Engineer: The target is human Mucin-6 (MUC6): GHCSLEGGSFVTTFDARPYRFHGTCTYILLQSPQLPEDGALMAVYDKSGVSHSETSLVAVVYLSRQDKIVISQDEVVTNNGEAKWLPYKTRNITVFRQTSTHLQMATSFGLELVVQLRPIFQAYVTVGPQFRGQTRGLCGNFNGDTTDDFTTSMGIAEGTASLFVDSWRAGNCPAALERETDPCS

The starting minibinder is: DTLREEAERLYDEARKLMEEAIRAFEAGNFEEAFRLAMEAGRLITEAIRLAAEAIKEGDTDPWAILLLRYAEWLAEIVEEFIERVAEEL

Modelled complex:
């Protein structure tokens, strides 16, 4: 399964459902019982222009009980707040420079993350077949059916991306509706 | 902090009970599977309440929200399993 986070806050789910959203928060991309130690992949978005519709990916975070690996647009990799030289290895995770413009996080549990650092900070998530039907978050549920990819954290399938995306916030940030009341947007 | 830690312990215990319930179901011990799943459901309900309360009281650790999301998902699994076991009783 492949999920992509591309410029302008565009997302394509594991079931190939494309959408765009407006947000300046940390969101859960992927959670699954297949990730050890209650792991999750998260994405951090921030304002990239003068309006709310101009948001972009600024970091990708892998969080578990053992690790908090942050790959940020300033090309710094940290684990639990400490900067790390690449290649960086834990028991199950290796982070390394794939090319001059791409970093890769490879894992023993079927998750692979490729981060494009330049010219635009983008991320590409790949999961093995054992994840089929066992994912939640912005990357969808990986069940082969695009009609329920907008399933919220409460298990409700929504028809709009904004309600779906807001349900997967993982930080202290305003909901999309609150931001939409800004007179300058 | 103590609310989030308590929620985590209850979530962990509920997950272990569900593993036992599934093993009991596979062995054909449906009354045992039902009992274990009902207890897991009680624990996960309390874990959800405590995690949500921690967030409401200002716990900004991303782990608090992640724990809540995993607990909510486990609760759905427990509910579906209870319905499945009840068909065998």
């Amino acid at each position: 399964g492949h999920c992509s986070l591309e410029g302008g806050s565009f997302v394509t789910t594991f079931d190939a459902r494309p959408y765009r959203f407006h947000g300046t928060c940390t969101y859960i991309l992927l959670q699954s019982p297949q990730l050890p130690e209650d792991g999750a992949l998260m994405a951090v978005y921030d304002k990239s222009g003068v309006s709310h519709s101009e948001t972009s990916l600024v970091a990708v975070v892998y969080l578990s009980r053992q690790d908090k690996i942050v790959i940020s647009q300033d090309e710094v990799v940290t684990n639990n707040g400490e900067a790390k030289w690449l290649p960086y290895k834990t028991r199950n995770i290796t982070v390394f420079r794939q090319t001059s413009t791409h970093l890769q996080m490879a894992t023993s549990f079927g998750l692979e993350l490729v981060v494009q650092l330049r010219p635009i900070f983008q991320a590409y998530v790949t999961v093995g077949p054992q994840f089929r039907g066992q994912t939640r978050g912005l990357c969808g549920n990986f069940n082969g059916d695009t009609t329920d990819d907008f399933t919220t954290s409460m298990g409700i399938a929504e028809g709009t991306a904004s309600l779906f995306v807001d349900s997967w916030r993982a930080g202290n940030c305003p909901a999309a509706l609150e931001r939409e009341t800004d007179p300058c947007s | 902090d103590t609310l989030r830690e308590e929620a985590e312990r209850l979530y962990d215990e509920a997950r272990k009970l569900m593993e036992e319930a599934i093993r009991a179901f596979e062995a054909g011990n449906f009354e045992e599977a039902f009992r274990l799943a009902m207890e897991a459901g009680r624990l996960i309900t309390e874990a959800i309440r405590l995690a949500a309360e921690a967030i409401k009281e200002g716990d900004t650790d991303p782990w608090a929200i992640l724990l809540l999301r995993y607990a909510e998902w486990l609760a759905e699994i427990v509910e579906e399993f209870i319905e499945r076991v009840a068909e065998e009783l």

Analyst: All structures and binding changes here are computed predictions, not measurements.

Engineer: The first trial pairs A64T with E72L in the binder's third helix. A64 has no steady target contact, and E72 grazes target S153 and M154. Is predicted binding better or worse?

Analyst: Neither, it should be similar, so the starting design remains the running best. The variant cannot be placed reliably on the target, leaving its contacts unknown.

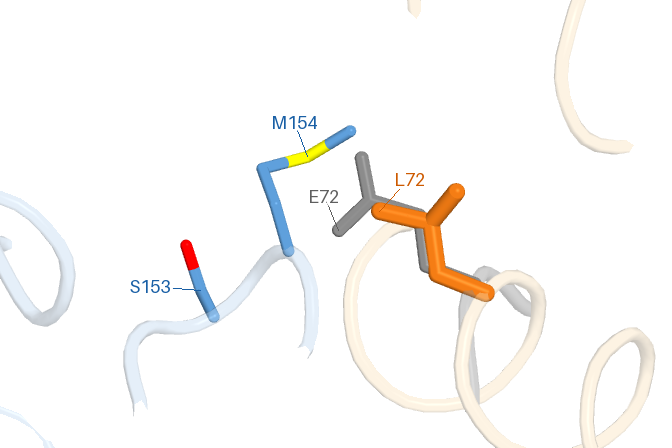
E72L is shown with target S153 and M154, with the old side chain gray, the new one orange and target residues blue. These views use one predicted model apiece and draw its polar contacts as dashes; the text goes by what most predictions agree on, which may be fewer bonds.

Engineer: Binder W73, in helix 3, rests against target Q31, S32, P33, Q134, T135 and R136. Could W73I weaken the interaction?

Analyst: Unlikely; it is predicted to stay similar, and W73 stays. The new pose is uncertain, so the contacts cannot explain why losing the large ring is tolerated.

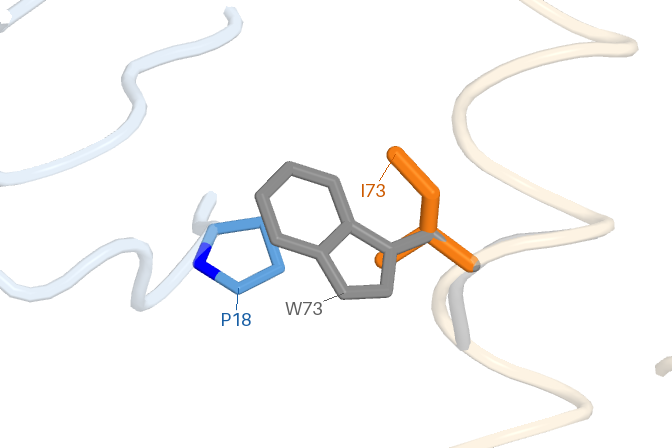
W73I is shown with target P18, the old binder laid onto the new pose.

Engineer: Does the binder bind better with A64V alone, at that noncontacting position?

Analyst: Yes, it is predicted to, and this becomes the running best. V64 makes no steady contact either, but binder P62 now meets target M42, and binder L66 gains a backbone hydrogen bond to target Q31. The bulkier side chain may adjust how the helix sits.

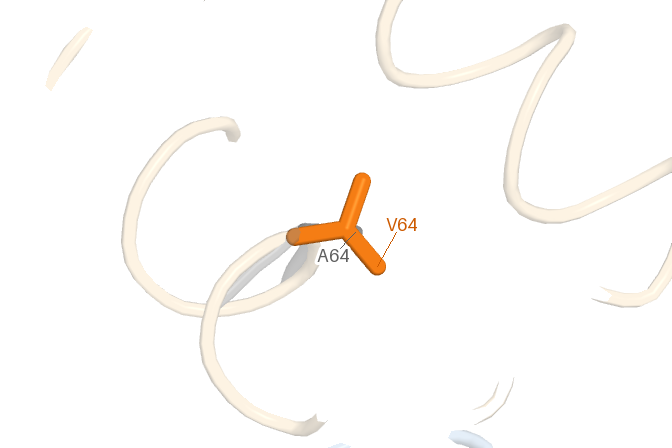
A64V is shown, with no target residue close enough to draw.

Engineer: Binder E76, in helix 3, forms a salt bridge with target R136. Is E76Q with V64T an improvement over the running best?

Analyst: No, it is predicted to be on par, and neither is kept. Q76 hydrogen-bonds to target R136 and the backbone of target M154, perhaps compensating for the lost charge pair. Binder W63 gains contact with target S64, while binder E8 loses its salt bridge, Y11 its hydrogen bond and P62 its packing against target M42.

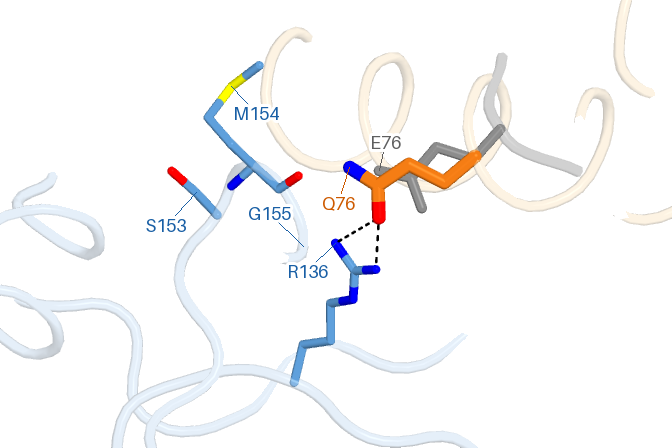
E76Q is shown with target R136, S153, M154 and G155.

Engineer: Binder E72 only brushes target S153. Which better describes V64T with E72D, a stronger binder or a weaker one?

Analyst: Neither; modelled binding is equivalent, so the running best stands. The shorter D72 skims target S153 and M154, suggesting a marginal position. Binder E8's salt bridge and some packing by W63 and L66 disappear without evident net cost.

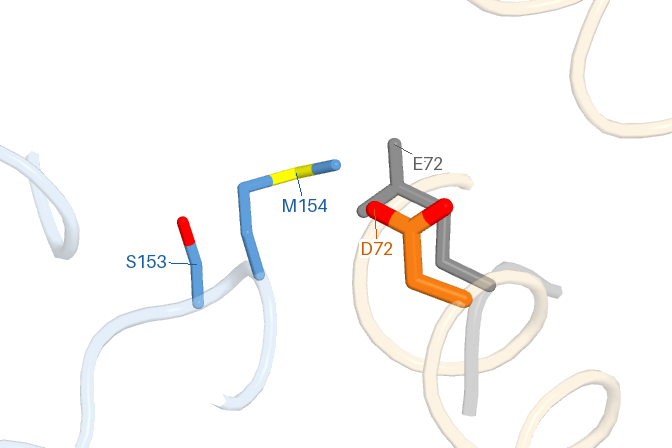
E72D is shown with target S153 and M154.

Engineer: Binder E19, in helix 1, has no lasting target contact. Say what E19R with V64T does to the interaction.

Analyst: It tightens the predicted interaction, and both mutations carry forward. Neither new residue engages the target, and binder L66 loses its packing against target I28 and its hydrogen bond to target Q31. The contacts do not explain the gain.

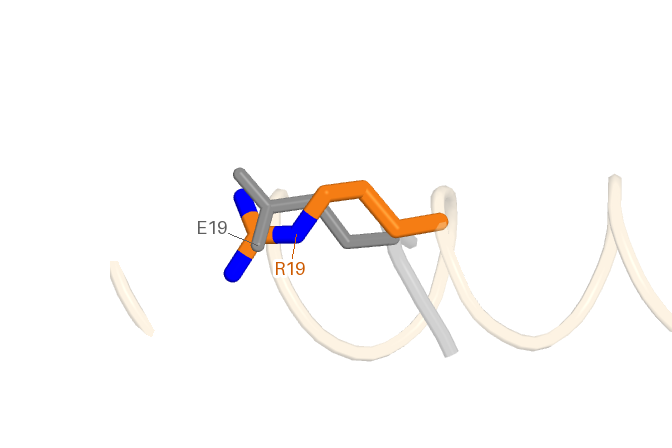
E19R is shown, with no target residue within drawing range.

Engineer: Would the binder bind better or worse after R19E, which reverts that noncontacting residue but leaves T64?

Analyst: Probably worse, according to the prediction, so R19 stays. E19 remains off the interface. Binder Y70 gains packing against target G39, but binder E8 loses its salt bridge to target R65, and binder T60 loses its packing against target N172. Any effect of position 19 seems indirect.

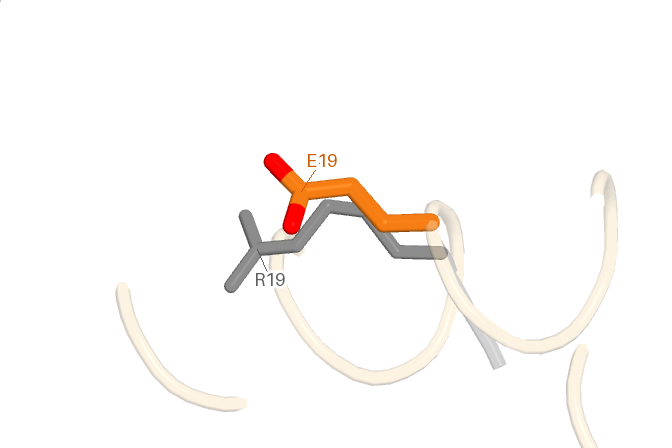
R19E is shown, with no target residue near enough to draw.

Engineer: Binder E57, in helix 2, also lacks a steady target partner. Could R19E with E57K weaken the interaction?

Analyst: Unlikely; it is expected to stay similar, and the pair is not kept. Neither new side chain engages the target. The swap preserves the binder's net charge, which might be why it makes little difference.

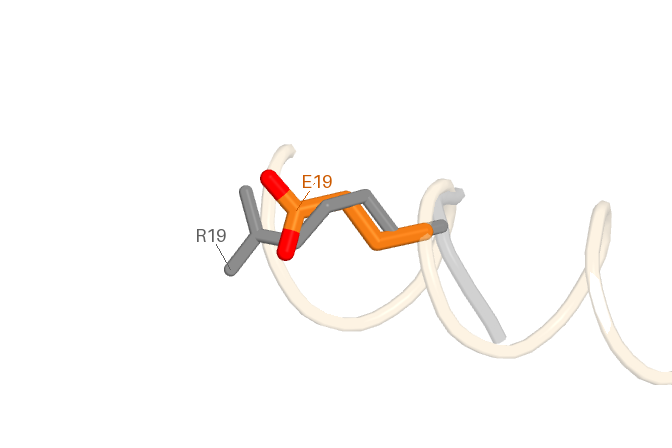
R19E is shown in this variant, with no target residue in drawing range.

Engineer: Binder D12, in helix 1, forms a salt bridge with target R65 but lies near the like charge of target D38. Does the binder bind better with D12Q and R19E?

Analyst: No, predicted binding is worse, and both are dropped. Q12 hydrogen-bonds to target D38, but target R65 loses its salt bridges to binder positions 8 and 12, and binder Y11 loses its hydrogen bond. Charge pairing may matter more than relieving repulsion, though R19E could share the blame.

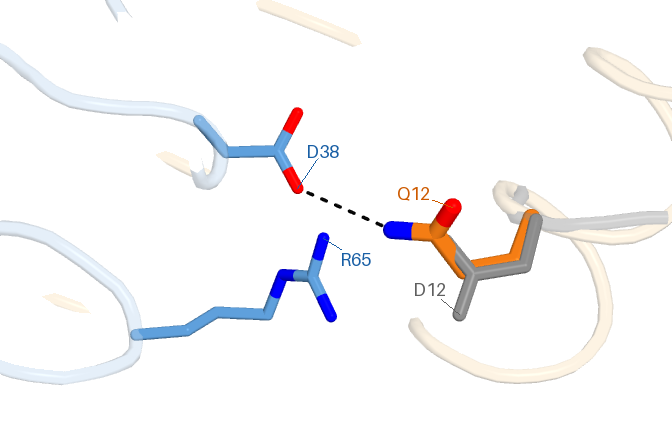
D12Q is shown with target D38 and R65.

Engineer: Binder I65, in helix 3, lies against target A170 and G171. Is I65F with R19E an improvement over the running best?

Analyst: Yes, a large predicted improvement, and both carry forward. F65 covers the same loop residues, while binder T60 loses its packing against target N172. Since R19E alone is probably harmful, the credit points to I65F. A flat ring plausibly fits well over alanine and glycine, which leave the backbone accessible.

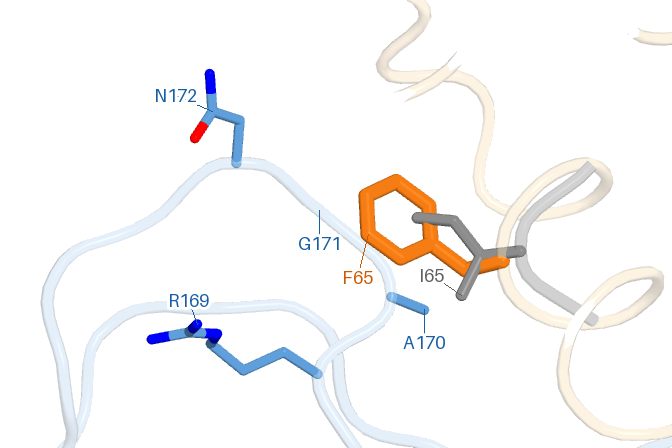
I65F is shown with target R169, A170, G171 and N172.

Engineer: Binder E8, in helix 1, both leans on target R65 and pairs with its charge, and binder F65 covers target A170 and G171. Does E8D with F65I make a stronger binder or a weaker one?

Analyst: A far weaker one in the prediction, so it is discarded. D8 keeps the salt bridge without the packing, and binder D12 loses its own bridge to target R65. I65 still reaches the same loop residues. Losing the ring likely matters, but the mutations' effects are not separated.

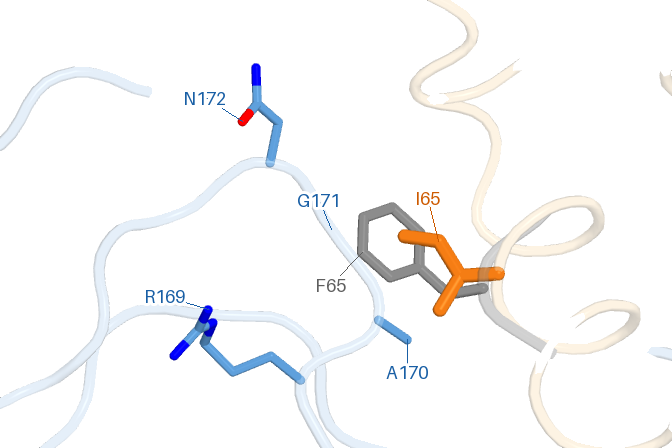
F65I is shown with target R169, A170, G171 and N172.

Engineer: At those same positions, say what E8L with F65I does to the interaction.

Analyst: It loosens the modelled interaction, so E8 and F65 remain. Uncharged L8 only grazes target R65, I65 keeps the loop contacts, and binder R69 loses a hydrogen bond to target S153. The missing charge, the missing ring or both could be responsible.

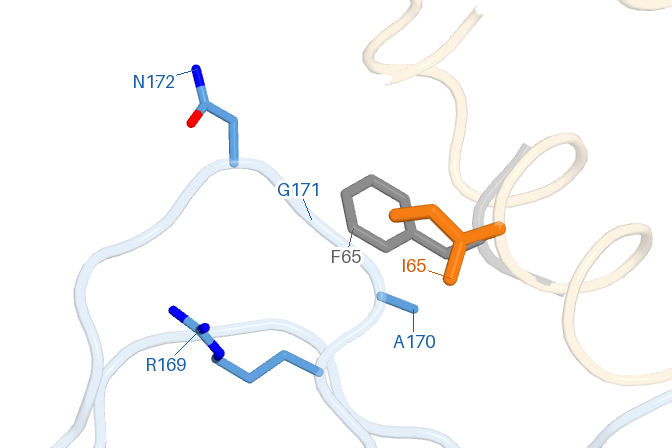
F65I is shown beside target residues R169 through N172.

Engineer: Would the binder bind better or worse after F65I with D12S, replacing the acid near target D38 and R65?

Analyst: Far worse, the prediction says, and neither is kept. S12 offers target R65 a hydrogen bond in place of a salt bridge, and I65 rests only on target A170. Both patches may suffer, though their shares are unclear.

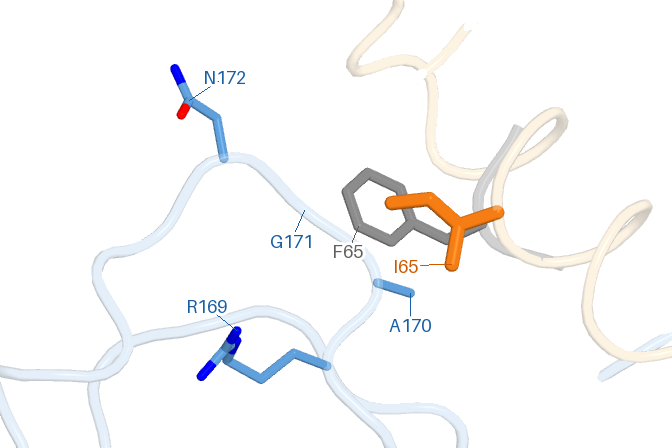
F65I is shown with the target loop residues R169, A170, G171 and N172.

Engineer: This trial combines I22E in helix 1, M38K and T45E in helix 2, and A86E in helix 3. None of the old residues steadily contacts the target. Does the binder bind better?

Analyst: Yes, slightly better as computed, and all four join the running best. The new residues also stay off the interface, so contacts offer no explanation. Charged side chains may suit these sites, but no single mutation can be credited.

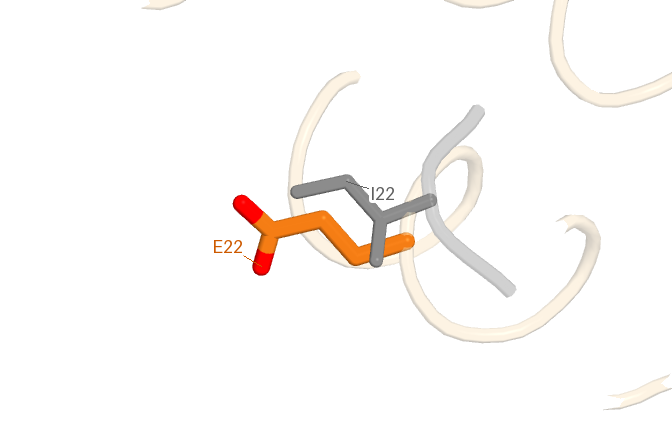
I22E is shown, with no target residue close enough to include.

Engineer: Next come T60Q in a binder loop and P62V, W63D, L66Y and Y70N in helix 3. T60 touches target N172, P62 target M42, W63 target D38, L63 and R65, and L66 target A40 and M42. Y70 lies against target Q31, S32 and D38 and hydrogen-bonds to the target backbone at S32 and G39. Is this an improvement?

Analyst: No, it is a large predicted step backward and is rejected. No reliable pose emerges. Replacing interface rings with small polar groups while reshaping their neighbours plausibly dismantles the central packing, though no one mutation is isolated.

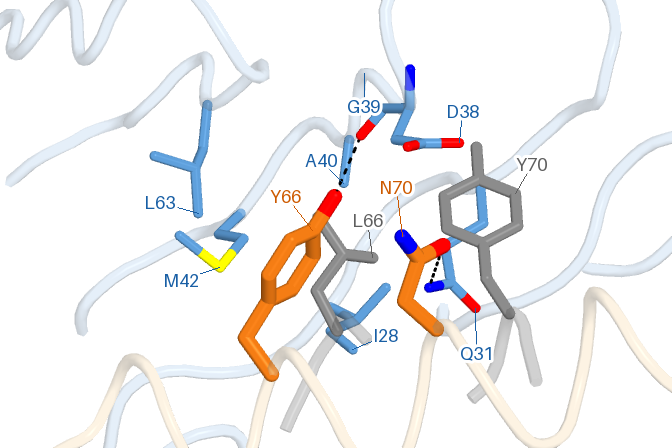
L66Y and Y70N are shown with target I28, Q31, D38, G39, A40, M42 and L63.

Engineer: Binder F65 still sits over target A170 and G171. Which better describes F65W, a stronger binder or a weaker one?

Analyst: A weaker one, as modelled, so F65 stays. W65 keeps those contacts and adds target R169, and new hydrogen bonds to that loop form nearby. However, binder E8 loses packing against target R65, and binder R69 its hydrogen bond to target S153. The larger ring may shift the binder, gaining local contact at a cost elsewhere.

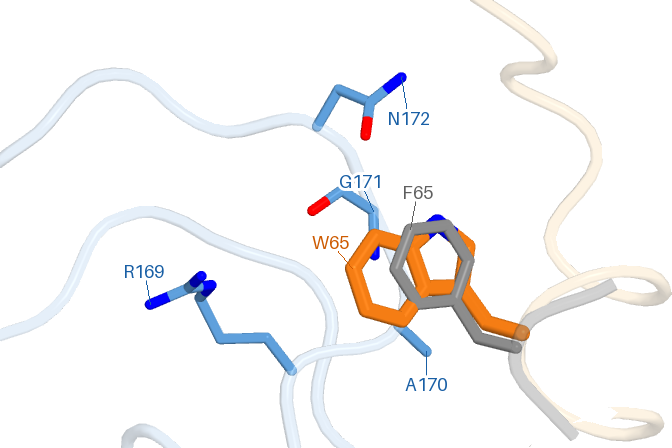
F65W is shown with target R169, A170, G171 and N172.

Engineer: Now take Y11F, L50E, A52Y, T60D and F65Y. Binder Y11, in helix 1, hydrogen-bonds to target D38, while L50 and A52, in helix 2, have no steady target contacts. T60 touches target N172, and F65 target A170 and G171. Say what these do to the interaction.

Analyst: They tighten it in the prediction, and all five carry forward. Y65 retains the ring's packing and adds hydrogen bonds to the target backbone at G171 and N172. F11 only brushes target D38 and R65, Y52 target M154, and D60 target A170 through N172; E50 stays clear. Tyrosine's hydroxyl is a plausible source of the gain, but it is not tested alone.

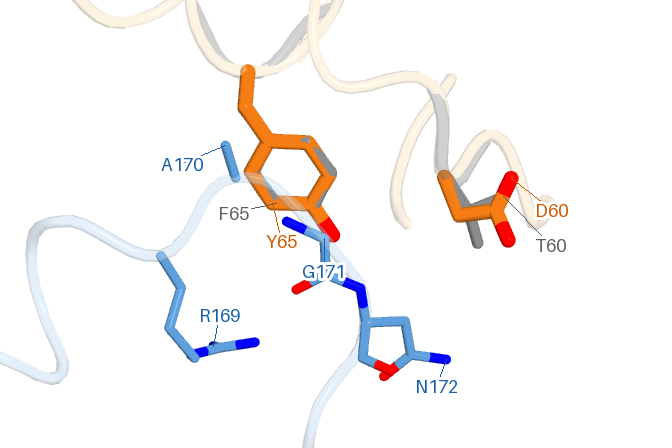
F65Y and T60D are shown with target R169, A170, G171 and N172.

Engineer: Binder L66 nestles against A40, M42 and L63 on the target's strands. Could L66M weaken the interaction?

Analyst: Yes, it is predicted to, so L66 stays. M66 keeps target M42 and gains target D38 and a backbone hydrogen bond to target Q31, but leaves target A40 and L63. Binder W63 also loses target D38. Branched leucine probably fills this hydrophobic patch better than flexible methionine.

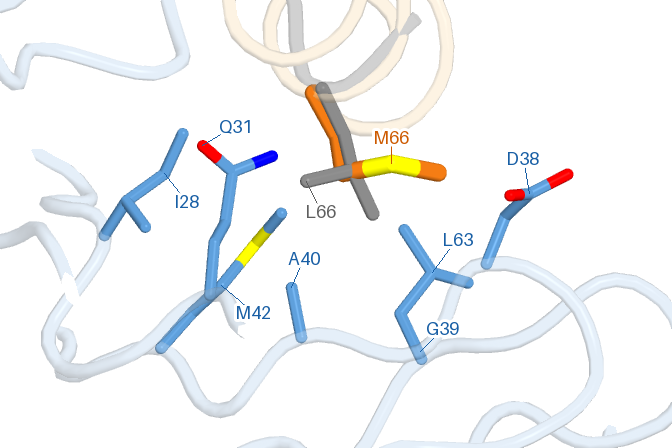
L66M is shown with target I28, Q31, D38, G39, A40, M42 and L63.

Engineer: Which design is best overall?

Analyst: The one carrying Y11F, I22E, M38K, T45E, L50E, A52Y, T60D, A64T, I65Y and A86E relative to the start. It is predicted to bind far better than the starting design, with a confidently modelled interface.

Its sequence is: DTLREEAERLFDEARKLMEEAERAFEAGNFEEAFRLAKEAGRLIEEAIREAYEAIKEGDDDPWTYLLLRYAEWLAEIVEEFIERVEEEL

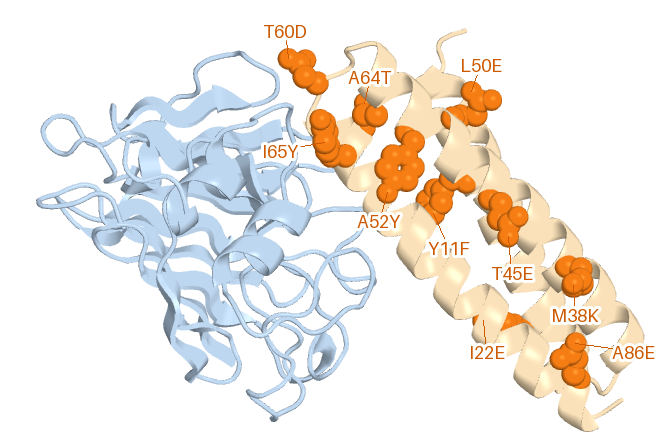
The whole final complex is shown with the target pale blue, the binder pale orange and side chains that differ from the start as orange spheres.

Engineer: What does this target want from a binder?

Analyst: The predictions favor an interface carried by the binder's third helix. Position 65 does best with a single aromatic ring over target A170 and G171: phenylalanine beats isoleucine and tryptophan, and tyrosine can also hydrogen-bond to the loop backbone. Leucine at 66 suits the hydrophobic strand patch, flanked by binder P62, W63 and Y70. Binder R69 rests against target I28, S153 and W168, while binder W73 and E76 reach target R136, although those two appear more tolerant of change.

On helix 1, the favored designs keep acidic E8 and D12 facing target R65, and basic R15 facing target D38. The predictions argue against shortening or neutralizing those acids, though such mutations always come with others, and against methionine at 66 or wholesale replacement of the central packing residues. Mutations away from the interface can help, and added contacts alone do not guarantee stronger predicted binding.